# Redesigning a helical minibinder against an SRPBCC family protein

The target is an SRPBCC family protein from Pseudomonadota, and the sequence used here may be one domain of it. Proteins of this family commonly fold around a cavity that holds greasy ligands.

Target sequence: MAEVVLKRIVNVSIETAWDIWDDYGNIANFHPLLSGSHVLEESGGESTGLGCKRVCEFKDGKNYLKEEIIAYEPYQKIVINVYESTMPLKEAKAIITFNALHPYSTEVTFTMQFIPKMGLLGKMITPLMKMQFSKMLGQMMDAFADYAHGVDKKAA

The binder is a 77-residue minibinder built from three helices.

Starting binder: MTPEERENLERAKELLRLLAEYLRRSADGGDPELRNRLFLNGQRVIYHVAIGEATEEDEREYDEFIAILRRKIAAMD

Modelled complex:
């Protein structure tokens, strides 16, 4: 199981940071590589929470992820399992945790865990995949931070 | 390993090598559009070539990525 960890401190309350990620079908609002996203299956009539499923569609029109929330601890933790993907992954999970540092300062940690479908290339391709995920997830986390700061600010 | 399987693996390794070199040598992670294409499709193309299951689209992307990466890396000198 390979792992990539991204941390960002954002200048918003934990409630604001949580609400952005909890808006499960709307990750395309900030994720720079997505053209769209939407909920595929609600959790007990809600568009978030344990068992909620979404699709994330990439801007190239060819790639997508289908994901399910498999652990849900409000204002603390969301674990998301990628159960279908156009990427060569045997397993993939995102673990998002939230830690209030001050009333308007929140540390958000995004952890990607994965197993490539690679056979003989497995040892060779994993460092490359870690590098690419780190760059892409870093872009996403920077975009999350900018989006979060825009939500709290009414003016530029 | 059959000669075919060896050839497939060597082709996949070449794209892997160029991609890793490009990402390592790029000061800002390279051209964002190219970087995103390589992220979304590059690993899948490497995988499909390696296992002998490259589609016609995979073969087109393989050739394009090889050509683009060689040009970008050469331009960094």

The site on the target combines a long helical stretch with nearby loops and strands. The helical part, from Met124 to Gln139, is rich in methionine and leucine, with Lys135 adding charge. Around it lie loop residues such as Leu33, Met87, Pro88 and Leu121, and a more polar corner formed by Asp60, Lys62 and Asn63. The binder's helix 1 runs along the greasy helical part, helix 2 fills the middle of the site, and helix 3 reaches Lys62 with two glutamates.

Every structure and every outcome below is computed: what is reported is a modelled shift in binding, and nothing has been measured in a laboratory. Each variant is built on the best design so far, the incumbent, and compared with it. A substitution is kept only when the variant is predicted to do better, so it is worth pausing after each description to guess the result.

## Ala12→Met

Ala12 sits on the binder's helix 1, where its small side chain only grazes the target's Leu121. Methionine is much longer and just as nonpolar. Ala12→Met is expected to leave the complex with the target about unchanged, so the starting design remains the incumbent. The new side chain does reach Leu121, Met124 and Ile125 on the target, but the binder's Leu16 gives up its contact with Met124. The likely reading is that one greasy contact partly replaces another.

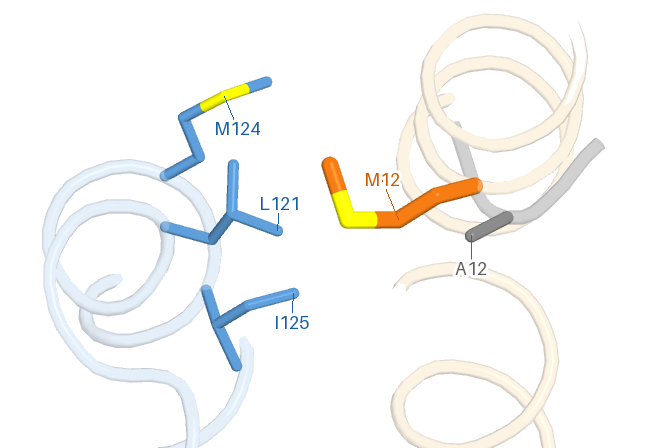
Close-up of Ala12→Met, with the old side chain in gray, the new one in orange, and the target's Leu121, Met124 and Ile125 in blue. Here and below, any dashes link polar atoms that lie close in one sampled model; a bond that most other predictions lack is treated as absent in the text.

## Leu9→Gln

Leu9 lies near the start of helix 1 and rests against the target's Leu121. Glutamine is similar in size but polar. The Leu9→Gln variant is predicted to be no different from the incumbent in binding, and it is not carried forward. Gln9 has only slight contact with Leu121. Elsewhere, the binder's Lys13 now leans on Leu121, while Leu23 loses its contact with the target's Lys135. Lys13 may cover part of what Leu9 leaves exposed.

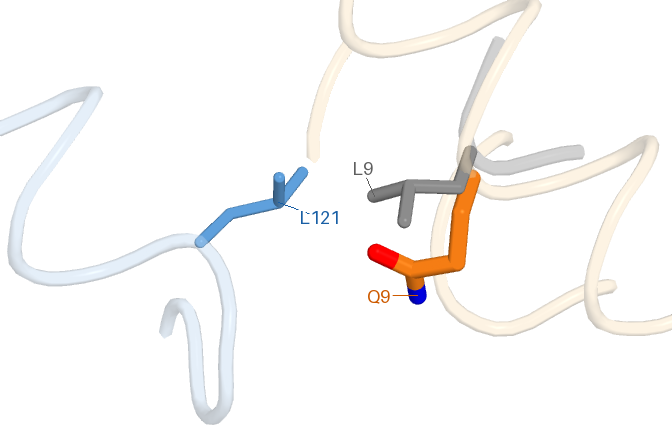
Close-up of Leu9→Gln beside the target's Leu121.

## Leu9→Ala

The same position is now cut back rather than made polar: alanine keeps the nonpolar character of Leu9 but loses most of the side chain that meets the target's Leu121. The logged outcome for Leu9→Ala is a binder likely on par with the incumbent, which stays in place. Ala9 has no lasting contact with the target. Since neither the polar nor the shortened version changes the prediction much, this end of helix 1 probably contributes little.

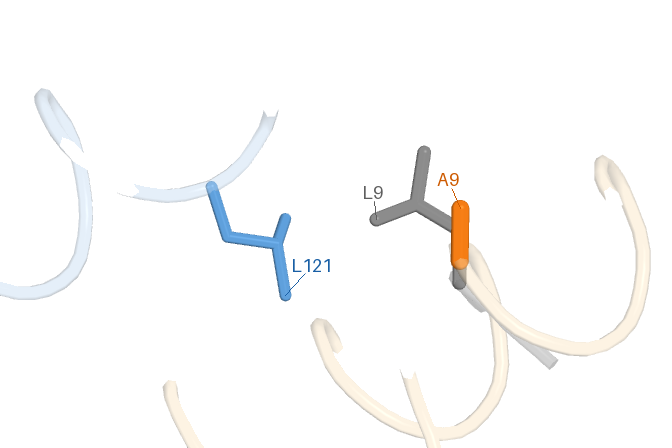
Close-up of Leu9→Ala beside the target's Leu121.

## Phe39→Ile

Phe39 is on helix 2, in the middle of the interface. Its ring touches five target residues: Leu33, Met87, Gln132, Phe133 and Met136. Isoleucine is also greasy, but smaller and not aromatic. Predicted binding strength for the Phe39→Ile variant seems lower than for the incumbent, and the substitution is dropped. Ile39 keeps only Gln132 and Met136. The binder's Arg44 also loses its hydrogen bond to the backbone of the target's Thr86, and Tyr47 its contact with Met118. The smaller side chain probably fills this spot less well.

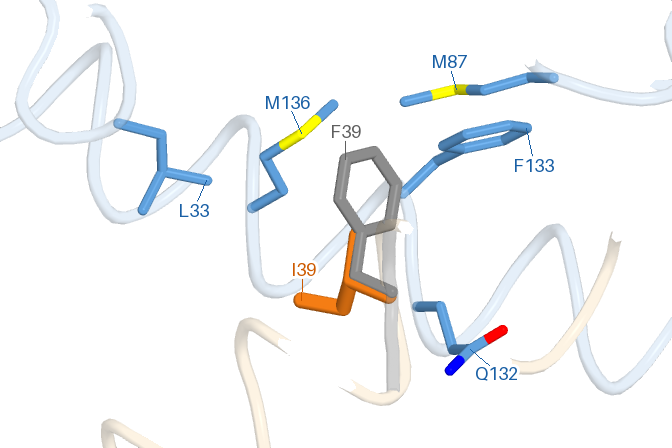
Close-up of Phe39→Ile among the target's Leu33, Met87, Gln132, Phe133 and Met136.

## Gly30→Lys

Gly30 is in the loop between helices 1 and 2 and has no lasting contact with the target. Lysine brings a long, positively charged side chain. With Gly30→Lys, binding is predicted to come out stronger than for the incumbent, so this variant becomes the new incumbent. Lys30 itself still makes no steady contact. Nearby, the binder's Asp28 forms a salt bridge with the target's Lys135, although Arg35 also comes close to that same lysine, with like charge. The contacts do not fully explain the gain; a less flexible loop than glycine allows is one possibility.

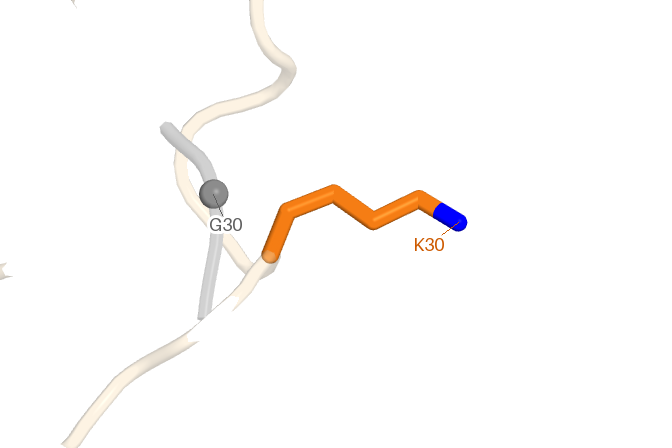
Close-up of Gly30→Lys, where no target residue is near enough to be drawn.

## Arg44→Leu

Arg44, on helix 2, faces the polar corner of the site. Its side chain hydrogen-bonds to the target's Asn63 and to the backbone of Thr86, though it also sits near Lys62, a like charge. Leucine removes both the charge and the hydrogen bonding. There is reason to expect that Arg44→Leu makes binding to the target weaker, and the incumbent holds. Leu44 only skims Lys62, Asn63 and Thr86. Several neighbours shift too: the binder's Leu38 loses its backbone hydrogen bond to Gln132, and Phe39 swaps Leu33 for Met129. The lost polar contacts are a likely cause, and relief from the nearby lysine does not appear to make up for them.

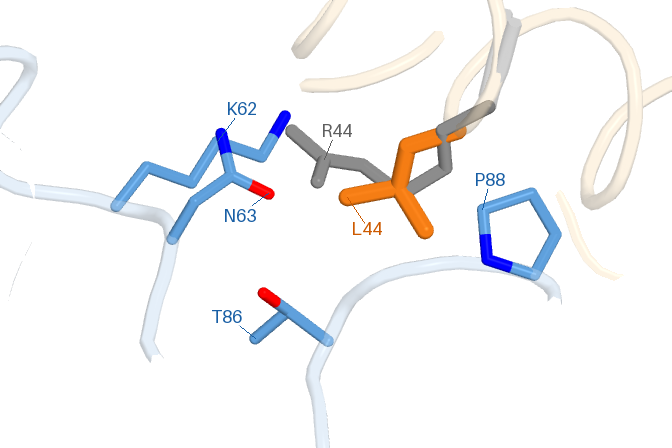
Close-up of Arg44→Leu near the target's Lys62, Asn63, Thr86 and Pro88.

## Phe39→Leu

Back at the central position of helix 2, Phe39 is replaced by leucine, another greasy side chain without a ring. The phenylalanine's contacts are again with the target's Leu33, Met87, Gln132, Phe133 and Met136. Phe39→Leu is expected to weaken the complex with the target by a large margin, and it is rejected. Leu39 keeps Gln132, Phe133 and Met136 but loses Leu33 and Met87, and the binder's Asn36 also leaves Leu33. Leucine keeps more contacts than isoleucine did yet is predicted to fare worse, so contacts alone do not explain the order. Both results fit a preference for a large aromatic side chain.

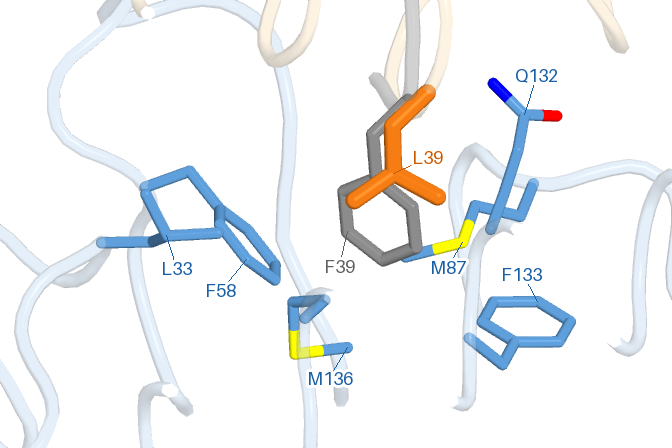
Close-up of Phe39→Leu among the target's Leu33, Phe58, Met87, Gln132, Phe133 and Met136.

## Phe39→Lys

The third substitution at this position puts a flexible, charged side chain where Phe39 meets the same mostly greasy group on the target. The Phe39→Lys variant is predicted to be a far weaker binder than the incumbent, which stays as it was. The model does not settle on a reliable placement for this complex, so no new contacts can be read from it. A positive charge is probably a poor match for the greasy side chains here.

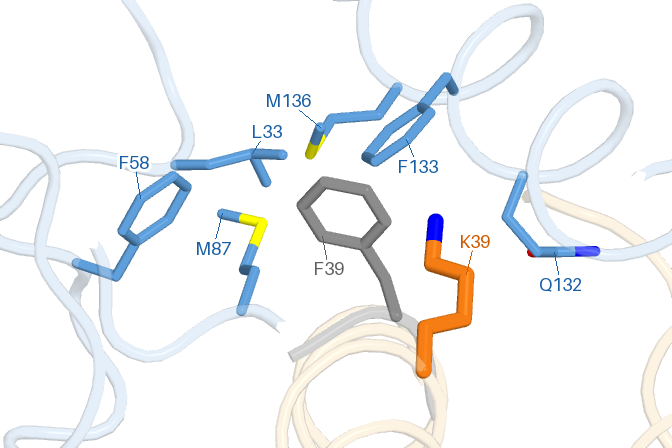
Close-up of Phe39→Lys with the target's Leu33, Phe58, Met87, Gln132, Phe133 and Met136.

## Leu19→Ala

Leu19, on helix 1, rests on the target's Leu128. Alanine shortens it while keeping it nonpolar. The logged outcome for Leu19→Ala is a binder likely on par with the incumbent, and nothing is carried forward. Ala19 still touches Leu128, and the binder's Arg44 no longer sits so close to the target's Lys62. The surviving contact may be why the trim appears to cost little.

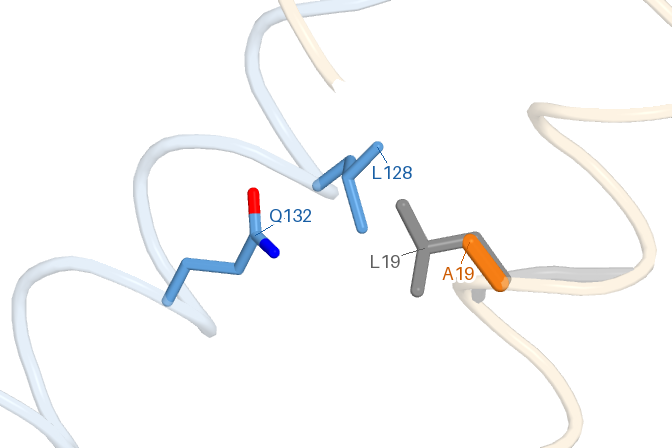
Close-up of Leu19→Ala with the target's Leu128 and Gln132.

## Leu23→Phe

Leu23 lies further along helix 1 and, in the incumbent, touches the target's Met131 and Gln132. Phenylalanine offers a larger, aromatic surface. Predicted binding strength for the Leu23→Phe variant seems lower than for the incumbent, so leucine is retained. Phe23 keeps both contacts and adds Leu128, and the binder's Arg35 gains a hydrogen bond to Gln132. Yet Phe39 loses Leu33 and Met87, and Leu38 loses its backbone hydrogen bond to Gln132. The bulkier ring may disturb its neighbours more than it helps.

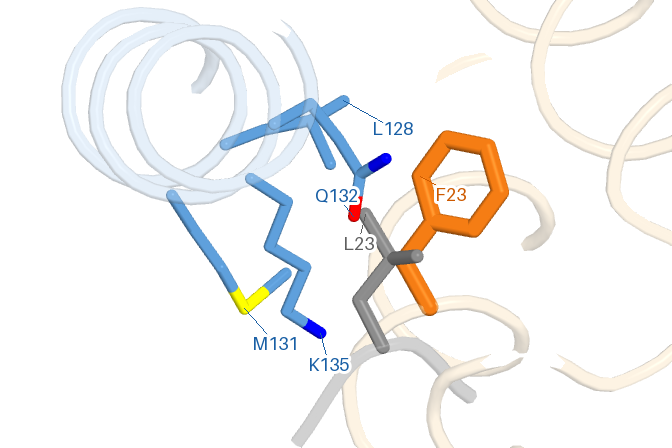
Close-up of Leu23→Phe with the target's Leu128, Met131, Gln132 and Lys135.

## Arg37→Thr

Arg37 is on helix 2 but has no steady contact with the target. Threonine is shorter, uncharged and still polar. With Arg37→Thr, binding is predicted to come out stronger than for the incumbent, and the variant takes over as the new incumbent. Thr37 only brushes the target's Asp60. On helix 1, Lys13 gains Leu121, Ala20 gains Leu128, and Leu23 trades Met131 for Leu128. On helix 2, Leu38 loses its backbone hydrogen bond to Gln132, and Phe39 its contact with Leu33. With gains and losses mixed, the contacts offer no clear reason for the improvement.

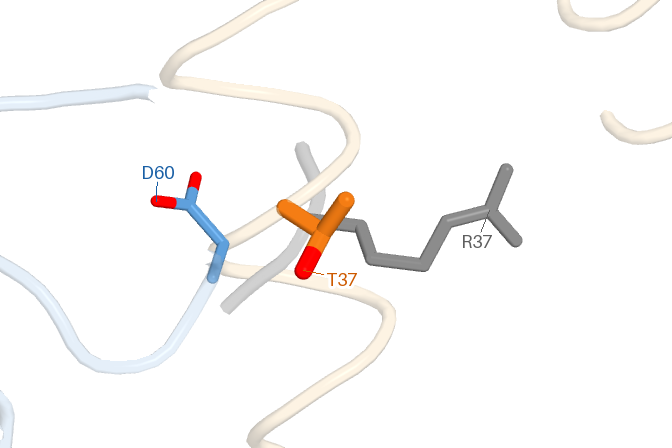
Close-up of Arg37→Thr near the target's Asp60.

## Ala27→Gln

Ala27 is in the loop after helix 1 and has no steady contact with the target. Glutamine is longer and polar. There is reason to expect that Ala27→Gln makes binding to the target neither stronger nor weaker, and alanine stays. Gln27 makes no lasting contact either, which agrees with the flat prediction.

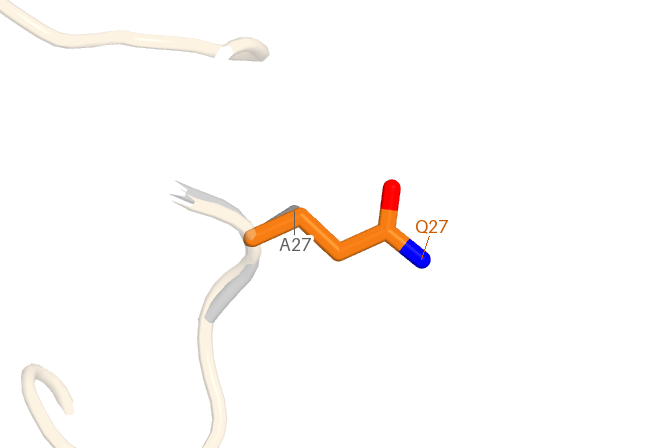
Close-up of Ala27→Gln, where no target residue is near enough to be drawn.

## Arg24→Phe

Arg24 sits near the end of helix 1, where it has only a faint contact with the target's Met131. Phenylalanine exchanges its charge for a greasy ring. Arg24→Phe is expected to strengthen the complex with the target, and it becomes part of the new incumbent. Phe24 covers Pro127, Leu128 and Met131. The binder's Ala27 also gains a backbone hydrogen bond to Lys135, and Asn36 a contact with Met136. A nonpolar ring probably suits this greasy patch better than a charged side chain does.

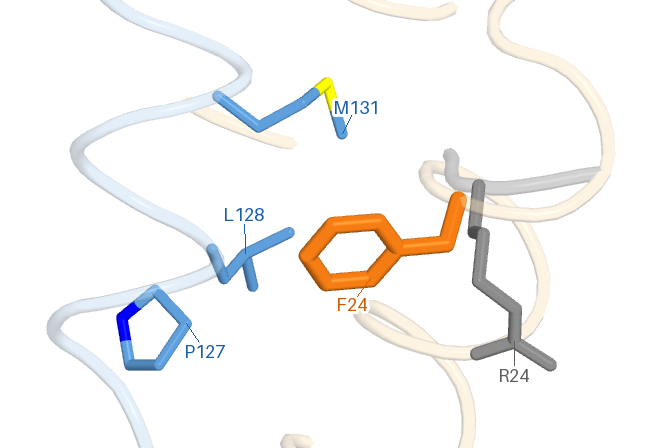
Close-up of Arg24→Phe against the target's Pro127, Leu128 and Met131.

## Ile46→Met

Ile46, on helix 2, touches the target's Met118 in the incumbent. Methionine is also nonpolar but longer and more flexible. The Ile46→Met variant is predicted to be no different from the incumbent in binding, so isoleucine remains. Met46 keeps Met118 and adds Leu121 and Ile125. In exchange, the binder's Lys13 loses Leu121, Leu19 loses Leu128, and Leu40 loses Met87. The new contacts may simply be offset by those lost.

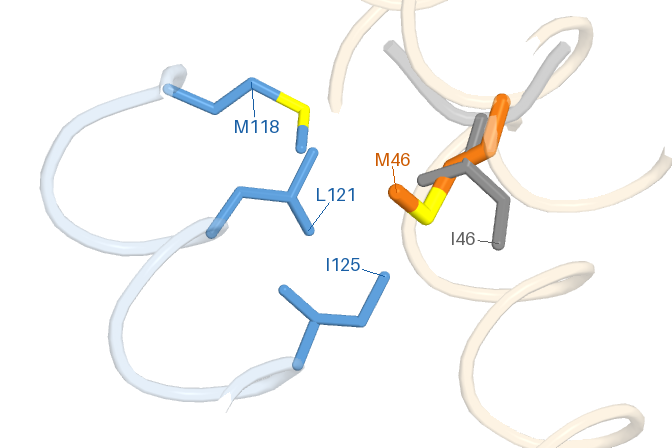
Close-up of Ile46→Met with the target's Met118, Leu121 and Ile125.

## Leu40→Glu

Leu40 is on helix 2, next to Phe39, and touches the target's Phe58, Met87 and Met136. Glutamate is polar and negatively charged. The logged outcome for Leu40→Glu is a binder likely much looser than the incumbent, and the substitution is discarded. Glu40 keeps Met136 but loses Phe58 and Met87, and it lies close to Asp60, which carries the same charge. A negative charge probably suits neither the greasy surface nor that aspartate.

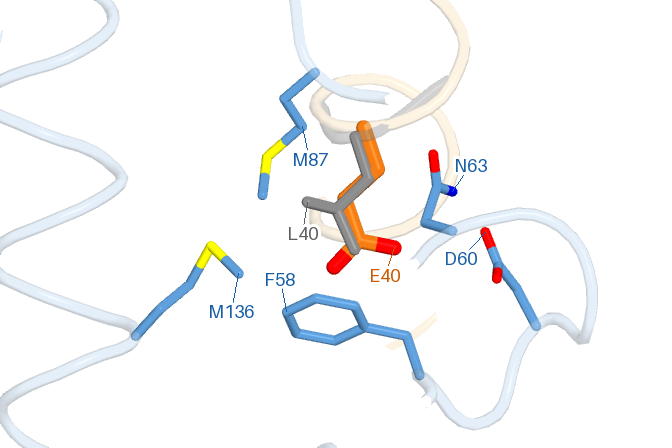
Close-up of Leu40→Glu with the target's Phe58, Asp60, Asn63, Met87 and Met136.

## Tyr47→His

Tyr47, on helix 2, lies against the target's Pro88, Lys117 and Met118. Histidine keeps an aromatic ring but is smaller and more polar. Predicted binding strength for the Tyr47→His variant seems level with that of the incumbent, so tyrosine stays. His47 holds all three contacts and adds a hydrogen bond to the backbone of Lys117. The shared aromatic character may explain why the exchange is tolerated.

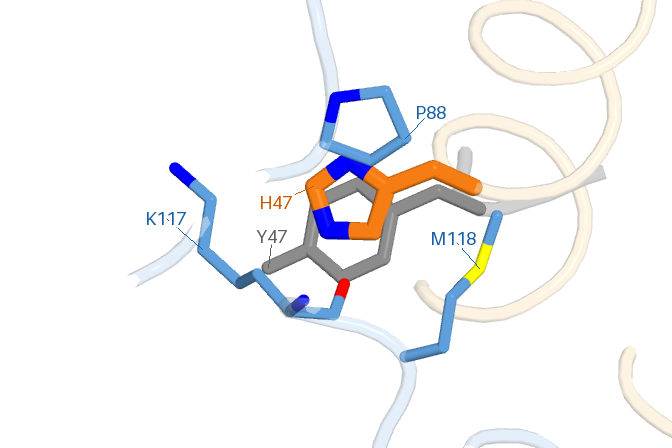
Close-up of Tyr47→His with the target's Pro88, Lys117 and Met118.

## Ala20→Ile

Ala20, on helix 1, touches the target's Leu128. Isoleucine enlarges this small nonpolar contact. With Ala20→Ile, binding is predicted to come out about equal to the incumbent, and alanine is kept. Ile20 reaches Met124 as well as Leu128, while the binder's Leu16 gains Leu121 and Phe39 gains Leu128. The contacts do not show why these additions bring no predicted benefit.

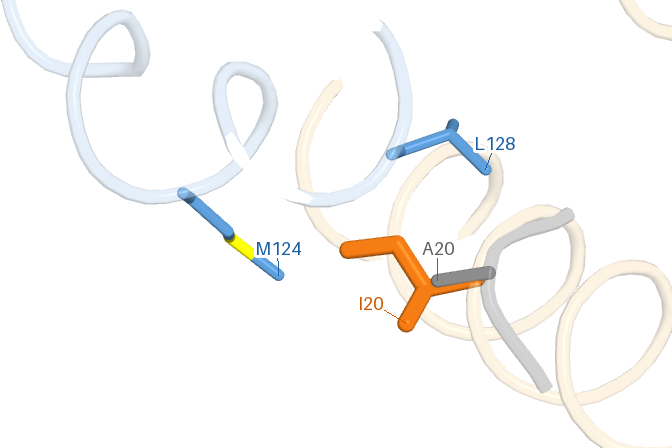
Close-up of Ala20→Ile with the target's Met124 and Leu128.

## Gln43→Lys

Gln43 is on helix 2 and rests on the target's Pro88. Lysine is a little longer and adds a positive charge. There is reason to expect that Gln43→Lys makes binding to the target much weaker, and the incumbent is unchanged. Lys43 actually touches more of the target, meeting Met87, Pro88 and Met129, so the contact list does not show the cost. Placing a charge among nonpolar side chains is a plausible explanation.

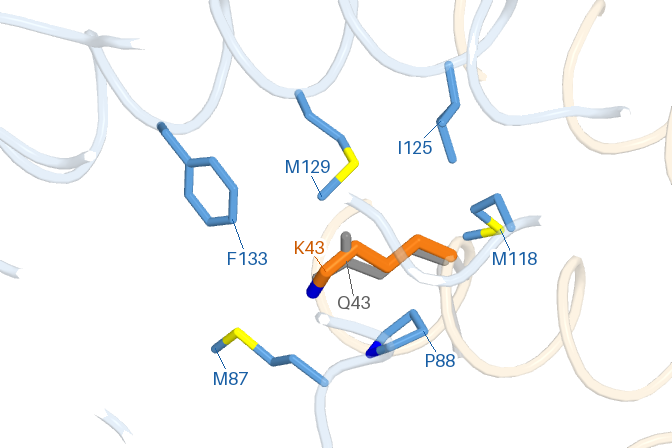
Close-up of Gln43→Lys with the target's Met87, Pro88, Met118, Ile125, Met129 and Phe133.

## Glu61→Asp

Glu61, on helix 3, forms a salt bridge with the target's Lys62. Aspartate has the same charge on a shorter side chain. Glu61→Asp is expected to leave the complex with the target about unchanged, and glutamate stays. Asp61 barely reaches Lys62, so the salt bridge is gone. The binder's Glu57 also pairs with Lys62, which may soften the loss.

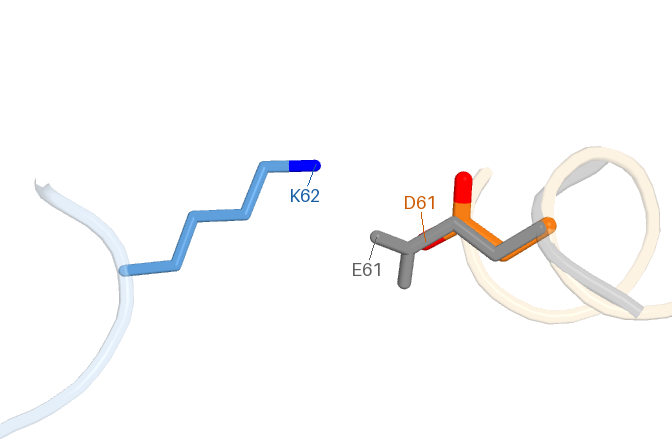
Close-up of Glu61→Asp beside the target's Lys62.

## The final design

The last incumbent is the overall best. It carries Gly30→Lys, Arg37→Thr and Arg24→Phe, and it is predicted to bind far more strongly than the starting design.

Final binder: MTPEERENLERAKELLRLLAEYLFRSADGKDPELRNTLFLNGQRVIYHVAIGEATEEDEREYDEFIAILRRKIAAMD

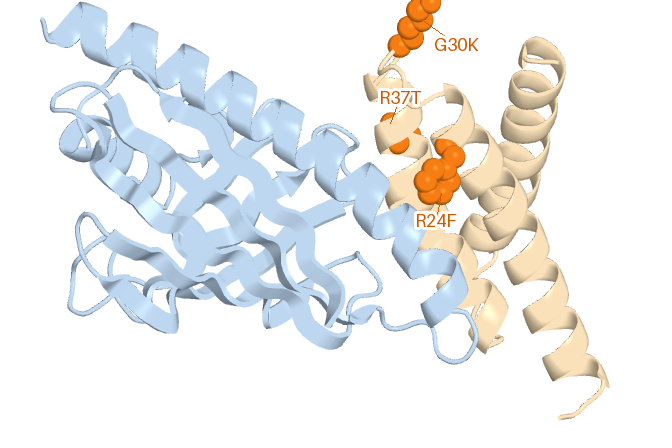
The whole final complex, with the target in pale blue, the binder in pale orange, and the side chains that differ from the start as orange spheres.

## What this target wants from a binder

The predictions favor a greasy, well-filled center on helix 2. Position 39 calls for phenylalanine: isoleucine, leucine and lysine are all predicted to be worse there. Position 40 favors leucine over glutamate, facing the target's Phe58, Met87 and Met136. Position 43 favors uncharged glutamine over lysine. Position 44 favors arginine, which can hydrogen-bond at the polar corner around Asn63, over leucine.

On helix 1, a phenylalanine at position 24 is favored against Pro127, Leu128 and Met131, yet the same residue at position 23 is not, so aromatic bulk helps only in the right place. Positions 9, 12, 19 and 20 tolerate the changes tried, as do 27 in the loop, 46 and 47 on helix 2, and 61 on helix 3. These are weaker places to look for gains, though other substitutions there remain untested.

Lysine at position 30 and threonine at position 37 are also favored, but their contacts do not say why, so they are better treated as observations than as rules. Above all, the predictions advise against putting charge into the greasy center and against shrinking its central ring.